# Designing a helical minibinder against an OmpA family protein

An exposed strand edge offers backbone groups that need polar partners, while the nonpolar side chains beside it favor being covered. This site, on an OmpA family protein from Rhodospirillales, combines both with a neighboring helix and loops rich in aspartate. A binder has to match these different chemistries along one surface.

Target sequence: MPSAAGQLTAVIYFGHGSTGLDNNDLSVLRDVVAIQRQNNARILVVGHSSSRTGSTDAVNHRAVNLETSLKRADSVARALRRLGVPAGQVVTEARADNQPVFHEFMPTGEAGNRRAEIYLAY

Starting binder, 63 residues: SEEIKKRRIPILAKELYNELKFLWEDYEESAKTSKDRAELEIKAVEEFIELVKNFIEKVEKLQ

Folding the sequences together gives this model.
């Protein structure tokens, strides 16, 4: 039985505070669309943010992370629709990923958190 | 066939490129205010190696 989210097919990574897509990202999305069309798949886009926002306010920190996560998912979803995926087949989700501060010198962890995961379900 | 390198390997390669790019950008930003740039650089290189190892493992799973 496939999971409700489907199979992780691609990940879009972002710079600090960024929600934008460049040409390399669009190239990834074109490949995702090709797979989606061949399988008539539903797409779930899950946005994430890094644990570090520069804010010391715990409430504001989580709100900023959630907003950024939403914008990343929306940015990817809009691009998928522009590339021809029917709106009814793209769903977005956002998570406010809070990582411990003691991981601040683990660049892979910070860069890896700034992402949108793309799942396909058949 | 699962052995045929379809669209997933190019996707993984493009993902690795972005992972490495942003890791380096994060390192350079951290280095601006760091007292020990050499230690940060070594750590960034170690992370680069880990990202490449992860990429290789993902490609191997497609075979």
């Amino acid at each position: 039985m496939p999971s409700a989210a489907g199979q992780l097919t691609a990940v879009i990574y972002f710079g600090h505070g960024s929600t934008g897509l460049d040409n390399n990202d669009l190239s990834v999305l074109r490949d995702v669309v090709a797979i989606q069309r061949q399988n008539n798949a539903r797409i779930l886009v899950v946005g994430h943010s890094s644990s570090r926002t520069g804010s010391t306010d715990a409430v504001n920190h989580r709100a900023v992370n959630l907003e950024t996560s939403l914008k990343r998912a929306d940015s990817v979803a809009r691009a998928l629709r522009r590339l021809g995926v029917p709106a009814g087949q793209v769903v977005t989700e956002a998570r406010a990923d809070n990582q411990p501060v003691f991981h601040e010198f683990m660049p892979t962890g910070e860069a890896g958190n700034r992402r949108a995961e793309i799942y396909l379900a058949y | 066939s699962e052995e045929i390198k379809k669209r997933r390997i190019p996707i993984l390669a493009k993902e690795l490129y972005n992972e490495l790019k942003f890791l380096w950008e994060d390192y350079e930003e951290s280095a601006k205010t760091s007292k020990d740039r050499a230690e940060l650089e070594i750590k960034a290189v170690e992370e680069f190696i880990e990202l490449v190892k992860n990429f290789i493992e993902k490609v191997e799973k497609l075979q």

Every structure and outcome here is computed, and none has been measured. The binder meets the target mainly through its first helix, where the mutations lie unless stated otherwise. Each mutant is built on the best design so far and compared with it.

1. R7L replaces the binder's Arg7, which forms a salt bridge with target Asp31 and rests against Ala34 and Ile35. The computed outcome is flat for binding, so the starting design stays. Leu7 keeps only the contact with Ile35, which suggests that this salt bridge contributes little overall.

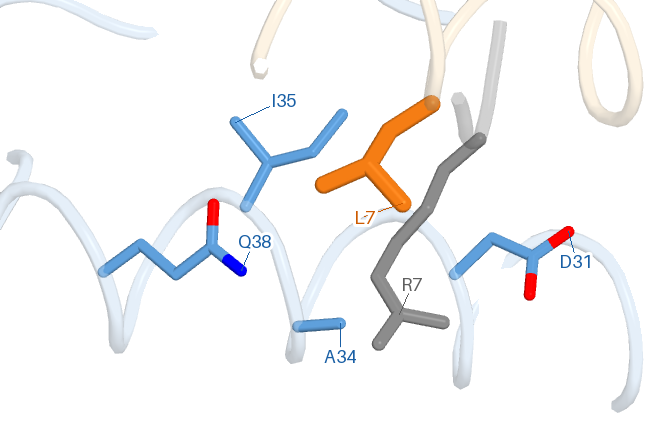
R7L is shown near target Asp31, Ala34, Ile35 and Gln38, with the old side chain gray, the new one orange and target residues blue. Dashes in these pictures mark polar contacts in a single prediction; the text follows the consensus of the predictions, so the two can differ.

2. E19Q changes the binder's Glu19, which lies against target Tyr13 and hydrogen-bonds to it. With E19Q applied, predicted binding is enhanced, and the mutation is carried forward. Gln19 keeps both interactions, and binder Leu40 gains contact with target Pro107. A neutral amide probably suits this spot because it can hydrogen-bond without the cost of partly burying a charge.

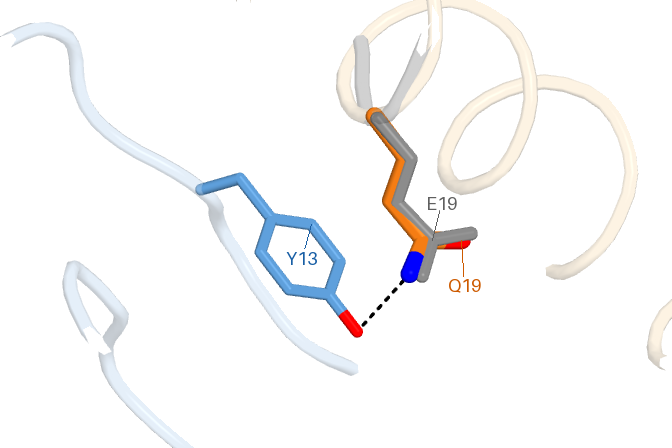
E19Q is shown beside target Tyr13.

3. Q19F puts an aromatic ring in place of the binder's Gln19, the hydrogen-bond partner of target Tyr13. The model suggests that Q19F leaves affinity lower than before, and Gln19 stays. Phe19 touches target Tyr13, Phe102, Ala111 and Gly112 but cannot make the hydrogen bond. Binder Asn18 also loses its bond to target Asn24, and binder Leu40 leaves target Pro107. The wider nonpolar contact apparently fails to repay these losses.

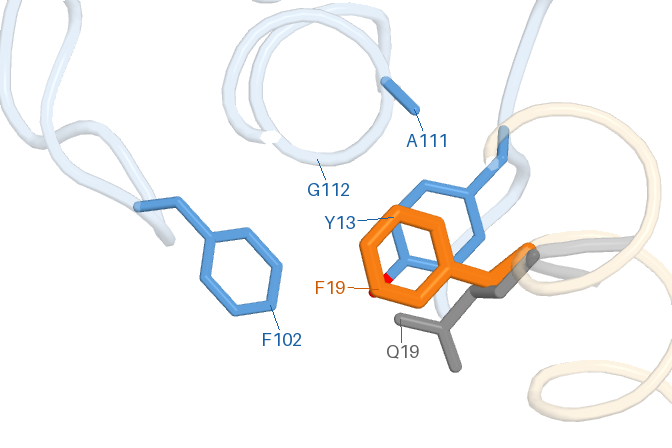
Q19F is shown among target Tyr13, Phe102, Ala111 and Gly112.

4. I4K/I11L alters the binder's Ile4, which touches target Tyr122, and Ile11, which sits against target Ala10 and Asp31. Carrying I4K/I11L, the binder is predicted to bind far worse, and the pair is dropped. The model cannot place it reliably on the target. Leucine's different branching may fit poorly between strand and helix, but the new lysine could equally be responsible.

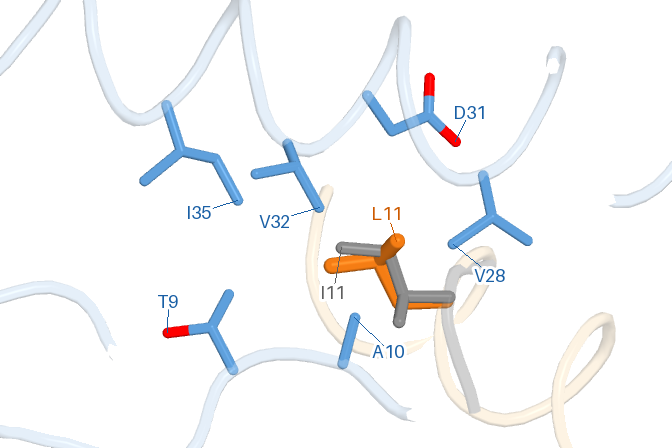
I11L is shown among target Thr9, Ala10, Val28, Asp31, Val32 and Ile35.

5. I11H/F22K changes the binder's Ile11, next to target Ala10 and Asp31, and Phe22, which covers target Tyr13, Phe14 and Gly15. This mutant is a far weaker predicted binder than the best design so far and is set aside. No dependable binding arrangement emerges. Both mutations put polar groups where nonpolar side chains met the target, a plausible cause, though their effects cannot be separated.

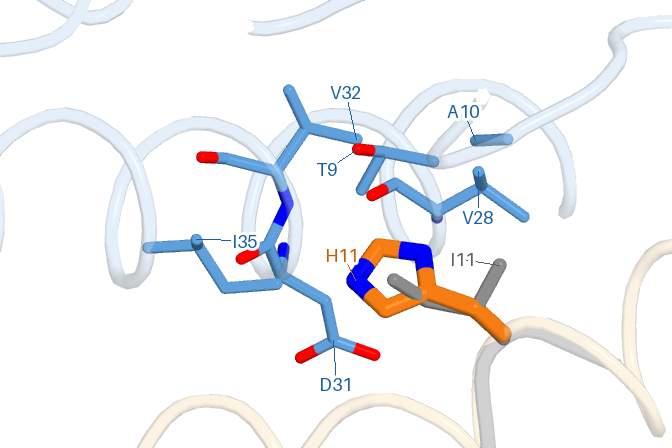
I11H, laid onto the earlier design's pose, is shown with target Thr9, Ala10, Val28, Asp31, Val32 and Ile35.

6. K14T/E15Y replaces two neighbors. The binder's Lys14 forms a salt bridge with target Asp31, hydrogen-bonds to Ser27 and, through backbone, to Asn24, and leans on Val28. Binder Glu15 touches target Ala10 and Val11 and bonds to the Val11 backbone. The computed outcome is strongly negative for binding, and neither mutation is kept. The mutant's position on the target is uncertain. Threonine is probably too short to do the lysine's work, and tyrosine may be too bulky for the strand edge.

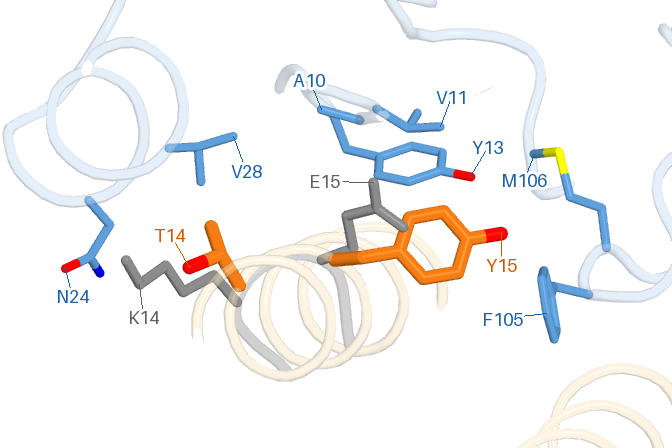
K14T/E15Y is shown with target Ala10, Val11, Tyr13, Asn24, Val28, Phe105 and Met106.

7. E3Q/R7K changes the binder's Glu3, which hydrogen-bonds to target Gln38, and Arg7, which in the current model rests on target Ala34 and Ile35. With E3Q/R7K applied, binding is expected to be reduced, so the pair is discarded. Gln3 makes no lasting contact, while Lys7 takes over the bond to Gln38 and keeps Ile35 but not Ala34. Binder Arg8 gains a bond to the target Leu8 backbone, and binder Glu47 loses target Met106. Since leucine is tolerated at position 7, the change at position 3 may matter more, but it is not tested alone.

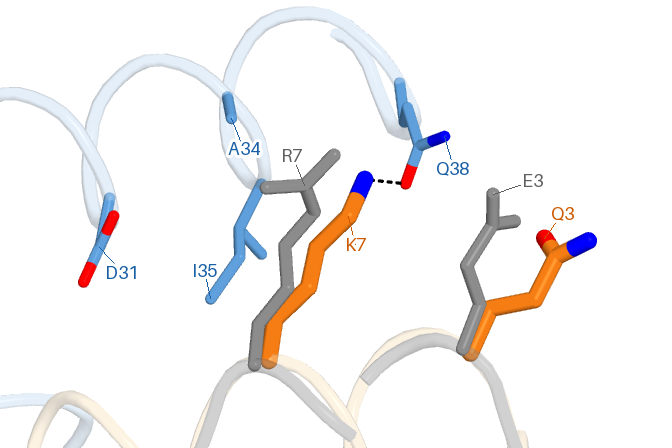
E3Q/R7K is shown near target Asp31, Ala34, Ile35 and Gln38.

8. E15Q/F22Y modifies the binder's Glu15, bonded to the backbone of target Val11, and Phe22, lying over target Tyr13, Phe14 and Gly15. The model suggests that the pair leaves affinity higher than before, and both mutations are carried forward. Gln15 keeps the backbone bond and also reaches Tyr13, while Tyr22 covers the same residues as phenylalanine. Binder Asn18 settles against target Asn24, although the second helix loses contacts with target Met106 and Pro107. An amide can both donate and accept hydrogen bonds, which may suit a strand edge, but either mutation could supply the gain.

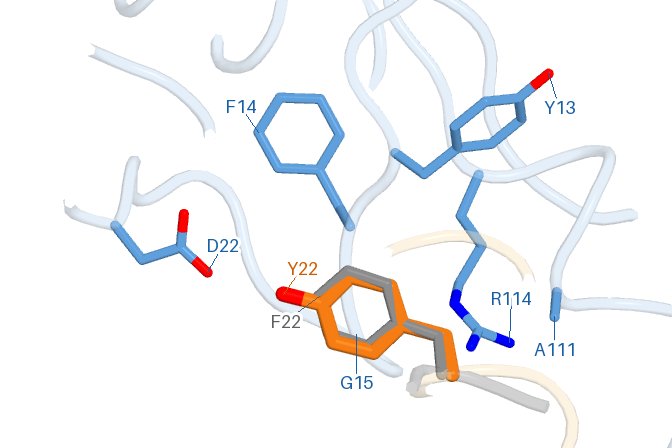
F22Y is shown with target Tyr13, Phe14, Gly15, Asp22, Ala111 and Arg114.

9. P10S/V45I replaces the binder's Pro10, which only grazes target Asp31, and Val45, a second-helix residue with no persistent target contact. Carrying P10S/V45I, the binder is predicted to bind better, and this becomes the best design so far. Ser10 hydrogen-bonds to Asp31, while Ile45 stays off the target. Binder Ile11 now also reaches target Val28 and Val32, and binder Ile4 meets target Gln38. Removing a proline may let the helix seat more closely, though Ile45 could help from within the binder.

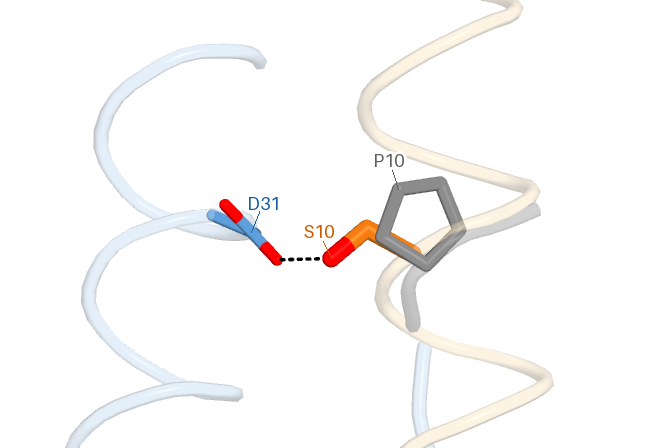
P10S is shown beside target Asp31.

10. I4E/R7L changes the binder's Ile4, against target Gln38, and Arg7, which touches target Asp31, Ala34 and Ile35 and forms a salt bridge with Asp31. The mutant is a comparable binder in the prediction and is not adopted. Leu7 touches the same residues without the salt bridge. Glu4 meets target Ile35 and hydrogen-bonds to Asn39 and Tyr122, and binder Arg8 gains contacts with Ile35 and Tyr122. This end of the helix seems able to trade one set of interactions for another.

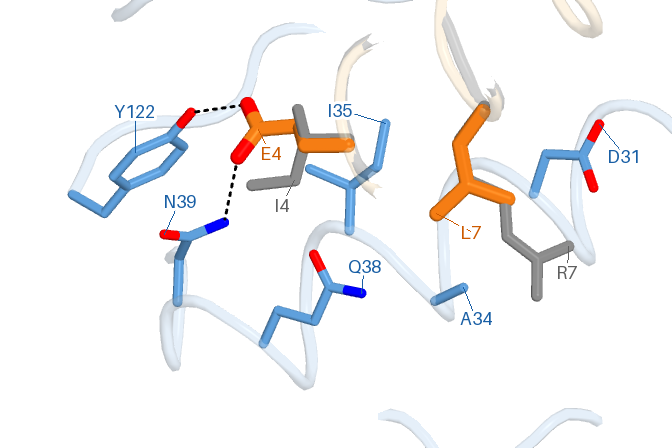
I4E/R7L is shown with target Asp31, Ala34, Ile35, Gln38, Asn39 and Tyr122.

11. R7L/L62V again removes the binder's Arg7 from target Asp31, Ala34 and Ile35, and shortens Leu62, a second-helix residue with no regular target contact. The computed outcome is flat for binding, and the best design so far stands. Leu7 keeps those neighbors but loses the salt bridge, and Val62 stays off the target. Binder Gln15 gains target Ala10, while binder Asn18 loses its bond to target Asp22. The charge at position 7 again looks dispensable.

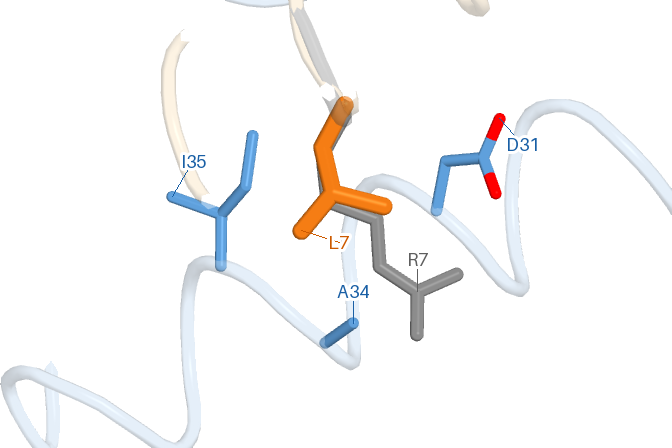
R7L is shown against target Asp31, Ala34 and Ile35.

12. Q15R/Q19S replaces the binder's Gln15, bonded to the target Val11 backbone, and Gln19, bonded to target Tyr13. With Q15R/Q19S applied, predicted binding is reduced, so both glutamines stay. The binder shifts on the target. Arg15 bonds to Tyr13 and touches Val11 and Phe105 but gives up the backbone bond, while Ser19 touches Tyr13 and Met106 without hydrogen-bonding. Binder Asn18 trades its bonds to target Asp22 and Asn24 for one to the Tyr13 backbone. One longer and one shorter side chain probably put this polar network out of register.

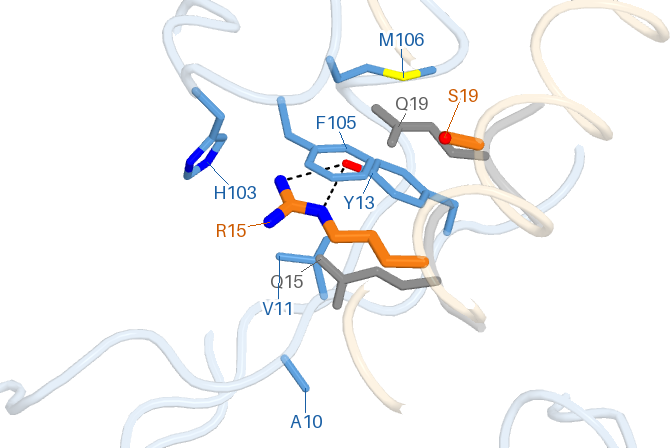
Q15R/Q19S is shown with target Ala10, Val11, Tyr13, His103, Phe105 and Met106.

13. R8K/L23T changes the binder's Arg8, which brushes target Gln7, Leu8, Thr9 and Ile35, and Leu23, which skims target Thr108 and Ala111. The model suggests that affinity stays about where it was, and the pair is not kept. Lys8 lightly touches Gln7 and Ile35, and Thr23 only Ala111, while binder Ile4 gains Ile35. Such marginal contacts probably leave little to lose.

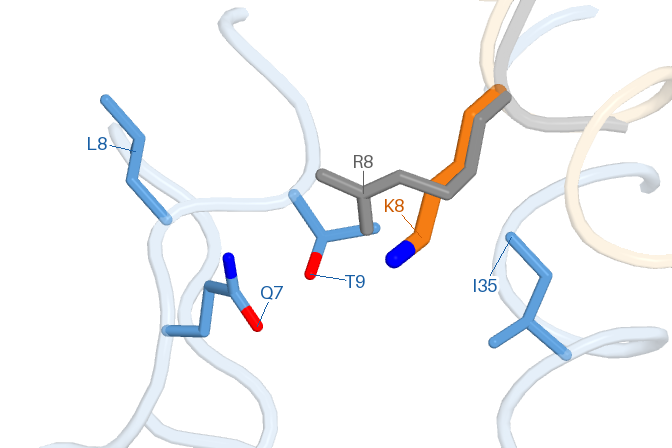
R8K is shown near target Gln7, Leu8, Thr9 and Ile35.

14. S10V/Q15H replaces the binder's Ser10, hydrogen-bonded to target Asp31, and Gln15, hydrogen-bonded to the target Val11 backbone. Carrying S10V/Q15H, the binder is expected to bind far worse, and the mutant is dropped. Its placement is too uncertain to read contacts from. Valine cannot bond to Asp31, but neither does the earlier proline, so that loss alone seems insufficient. Valine's branching or histidine's rigid ring may fit poorly.

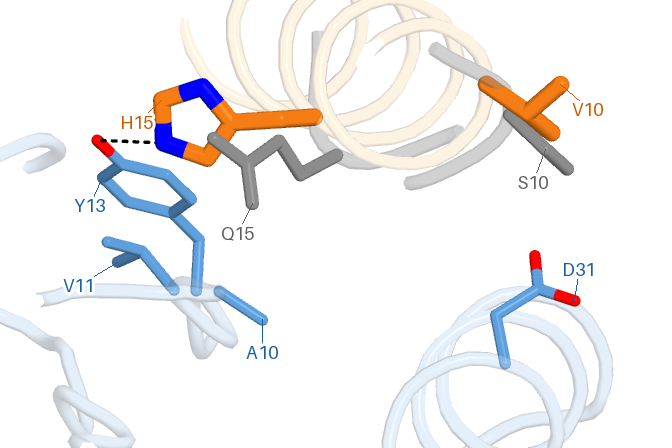
S10V/Q15H is shown with target Ala10, Val11, Tyr13 and Asp31.

15. R8T/D26F changes the binder's lightly engaged Arg8, near target Thr9 and Ile35, and Asp26, which forms a salt bridge with target Arg114 and hydrogen-bonds to the Ala111 backbone. The mutant is a far weaker predicted binder and is rejected. Thr8 only brushes Ile35, and Phe26 lies against target Thr108 and Glu110 with neither polar interaction. A new salt bridge from binder Lys58 to target Glu104 does not compensate. Losing Asp26 is the likelier cause, although the mutations are not tested separately.

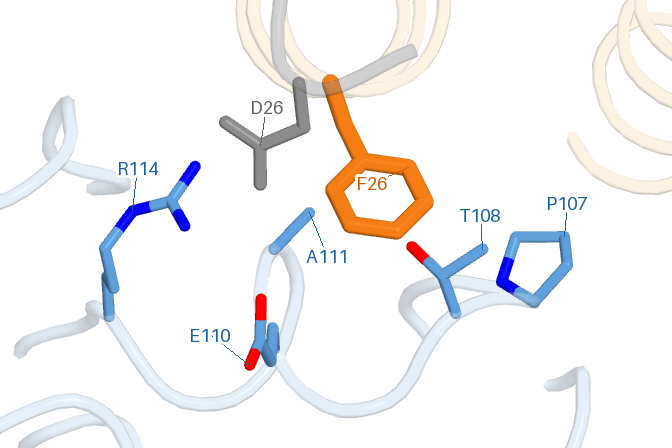
D26F is shown with target Pro107, Thr108, Glu110, Ala111 and Arg114.

16. Q15E/L23S returns the binder's Gln15, bonded to the target Val11 backbone, to glutamate, and shrinks Leu23, in slight contact with target Thr108 and Ala111. The computed outcome is negative for binding, and neither mutation is kept. Glu15 retains the backbone bond and adds target Ala10, and Ser23 has the same faint contacts as leucine. Binder Ile11 loses target Thr9 and Val32, and binder Asn18 loses its bond to target Asp22. Together with mutant 8, this hints that position 15 prefers glutamine to glutamate, though both comparisons include another mutation.

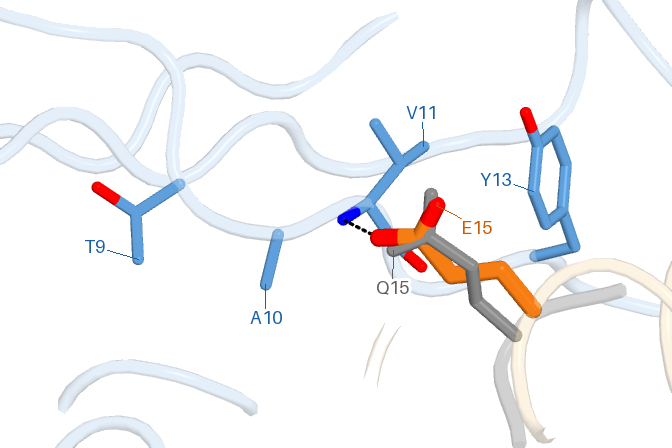
Q15E is shown with target Thr9, Ala10, Val11 and Tyr13.

The best design overall is mutant 9, which carries P10S/E15Q/E19Q/F22Y/V45I. It is predicted to bind far better than the start, with a confidently modelled interface.

Final binder: SEEIKKRRISILAKQLYNQLKYLWEDYEESAKTSKDRAELEIKAIEEFIELVKNFIEKVEKLQ

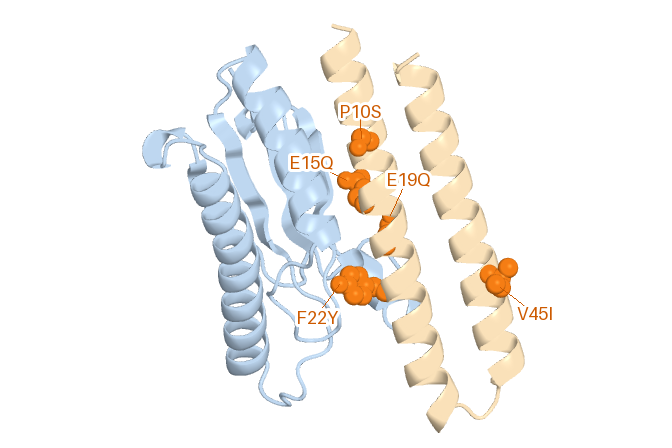
The final complex has the target in pale blue, the binder in pale orange and the side chains that differ from the start as orange spheres.

The predictions favor a helix that offers neutral amides to the target's strand: Gln15 for the Val11 backbone and, on the clearest evidence, Gln19 for Tyr13. The binder's Ile11 supplies nonpolar contact between that strand and the target's helix, and an aromatic ring at binder position 22 covers target Tyr13, Phe14 and Gly15. Binder Ser10 and Lys14 engage target Asp31, and binder Asp26 pairs with target Arg114. Binder Asn18 and Lys21, never mutated here, provide polar partners around target Asp22.

Binder positions 4, 7, 8 and 23 accept some substitutions with little predicted change. The predictions disfavor phenylalanine at position 19 and, with the caution that these changes come in pairs, charged or bulky side chains at 15, lysine at 22, and the tested replacements of Ile11, Lys14 and Asp26. Extra contact appears to be a poor trade when it costs a well-placed hydrogen bond.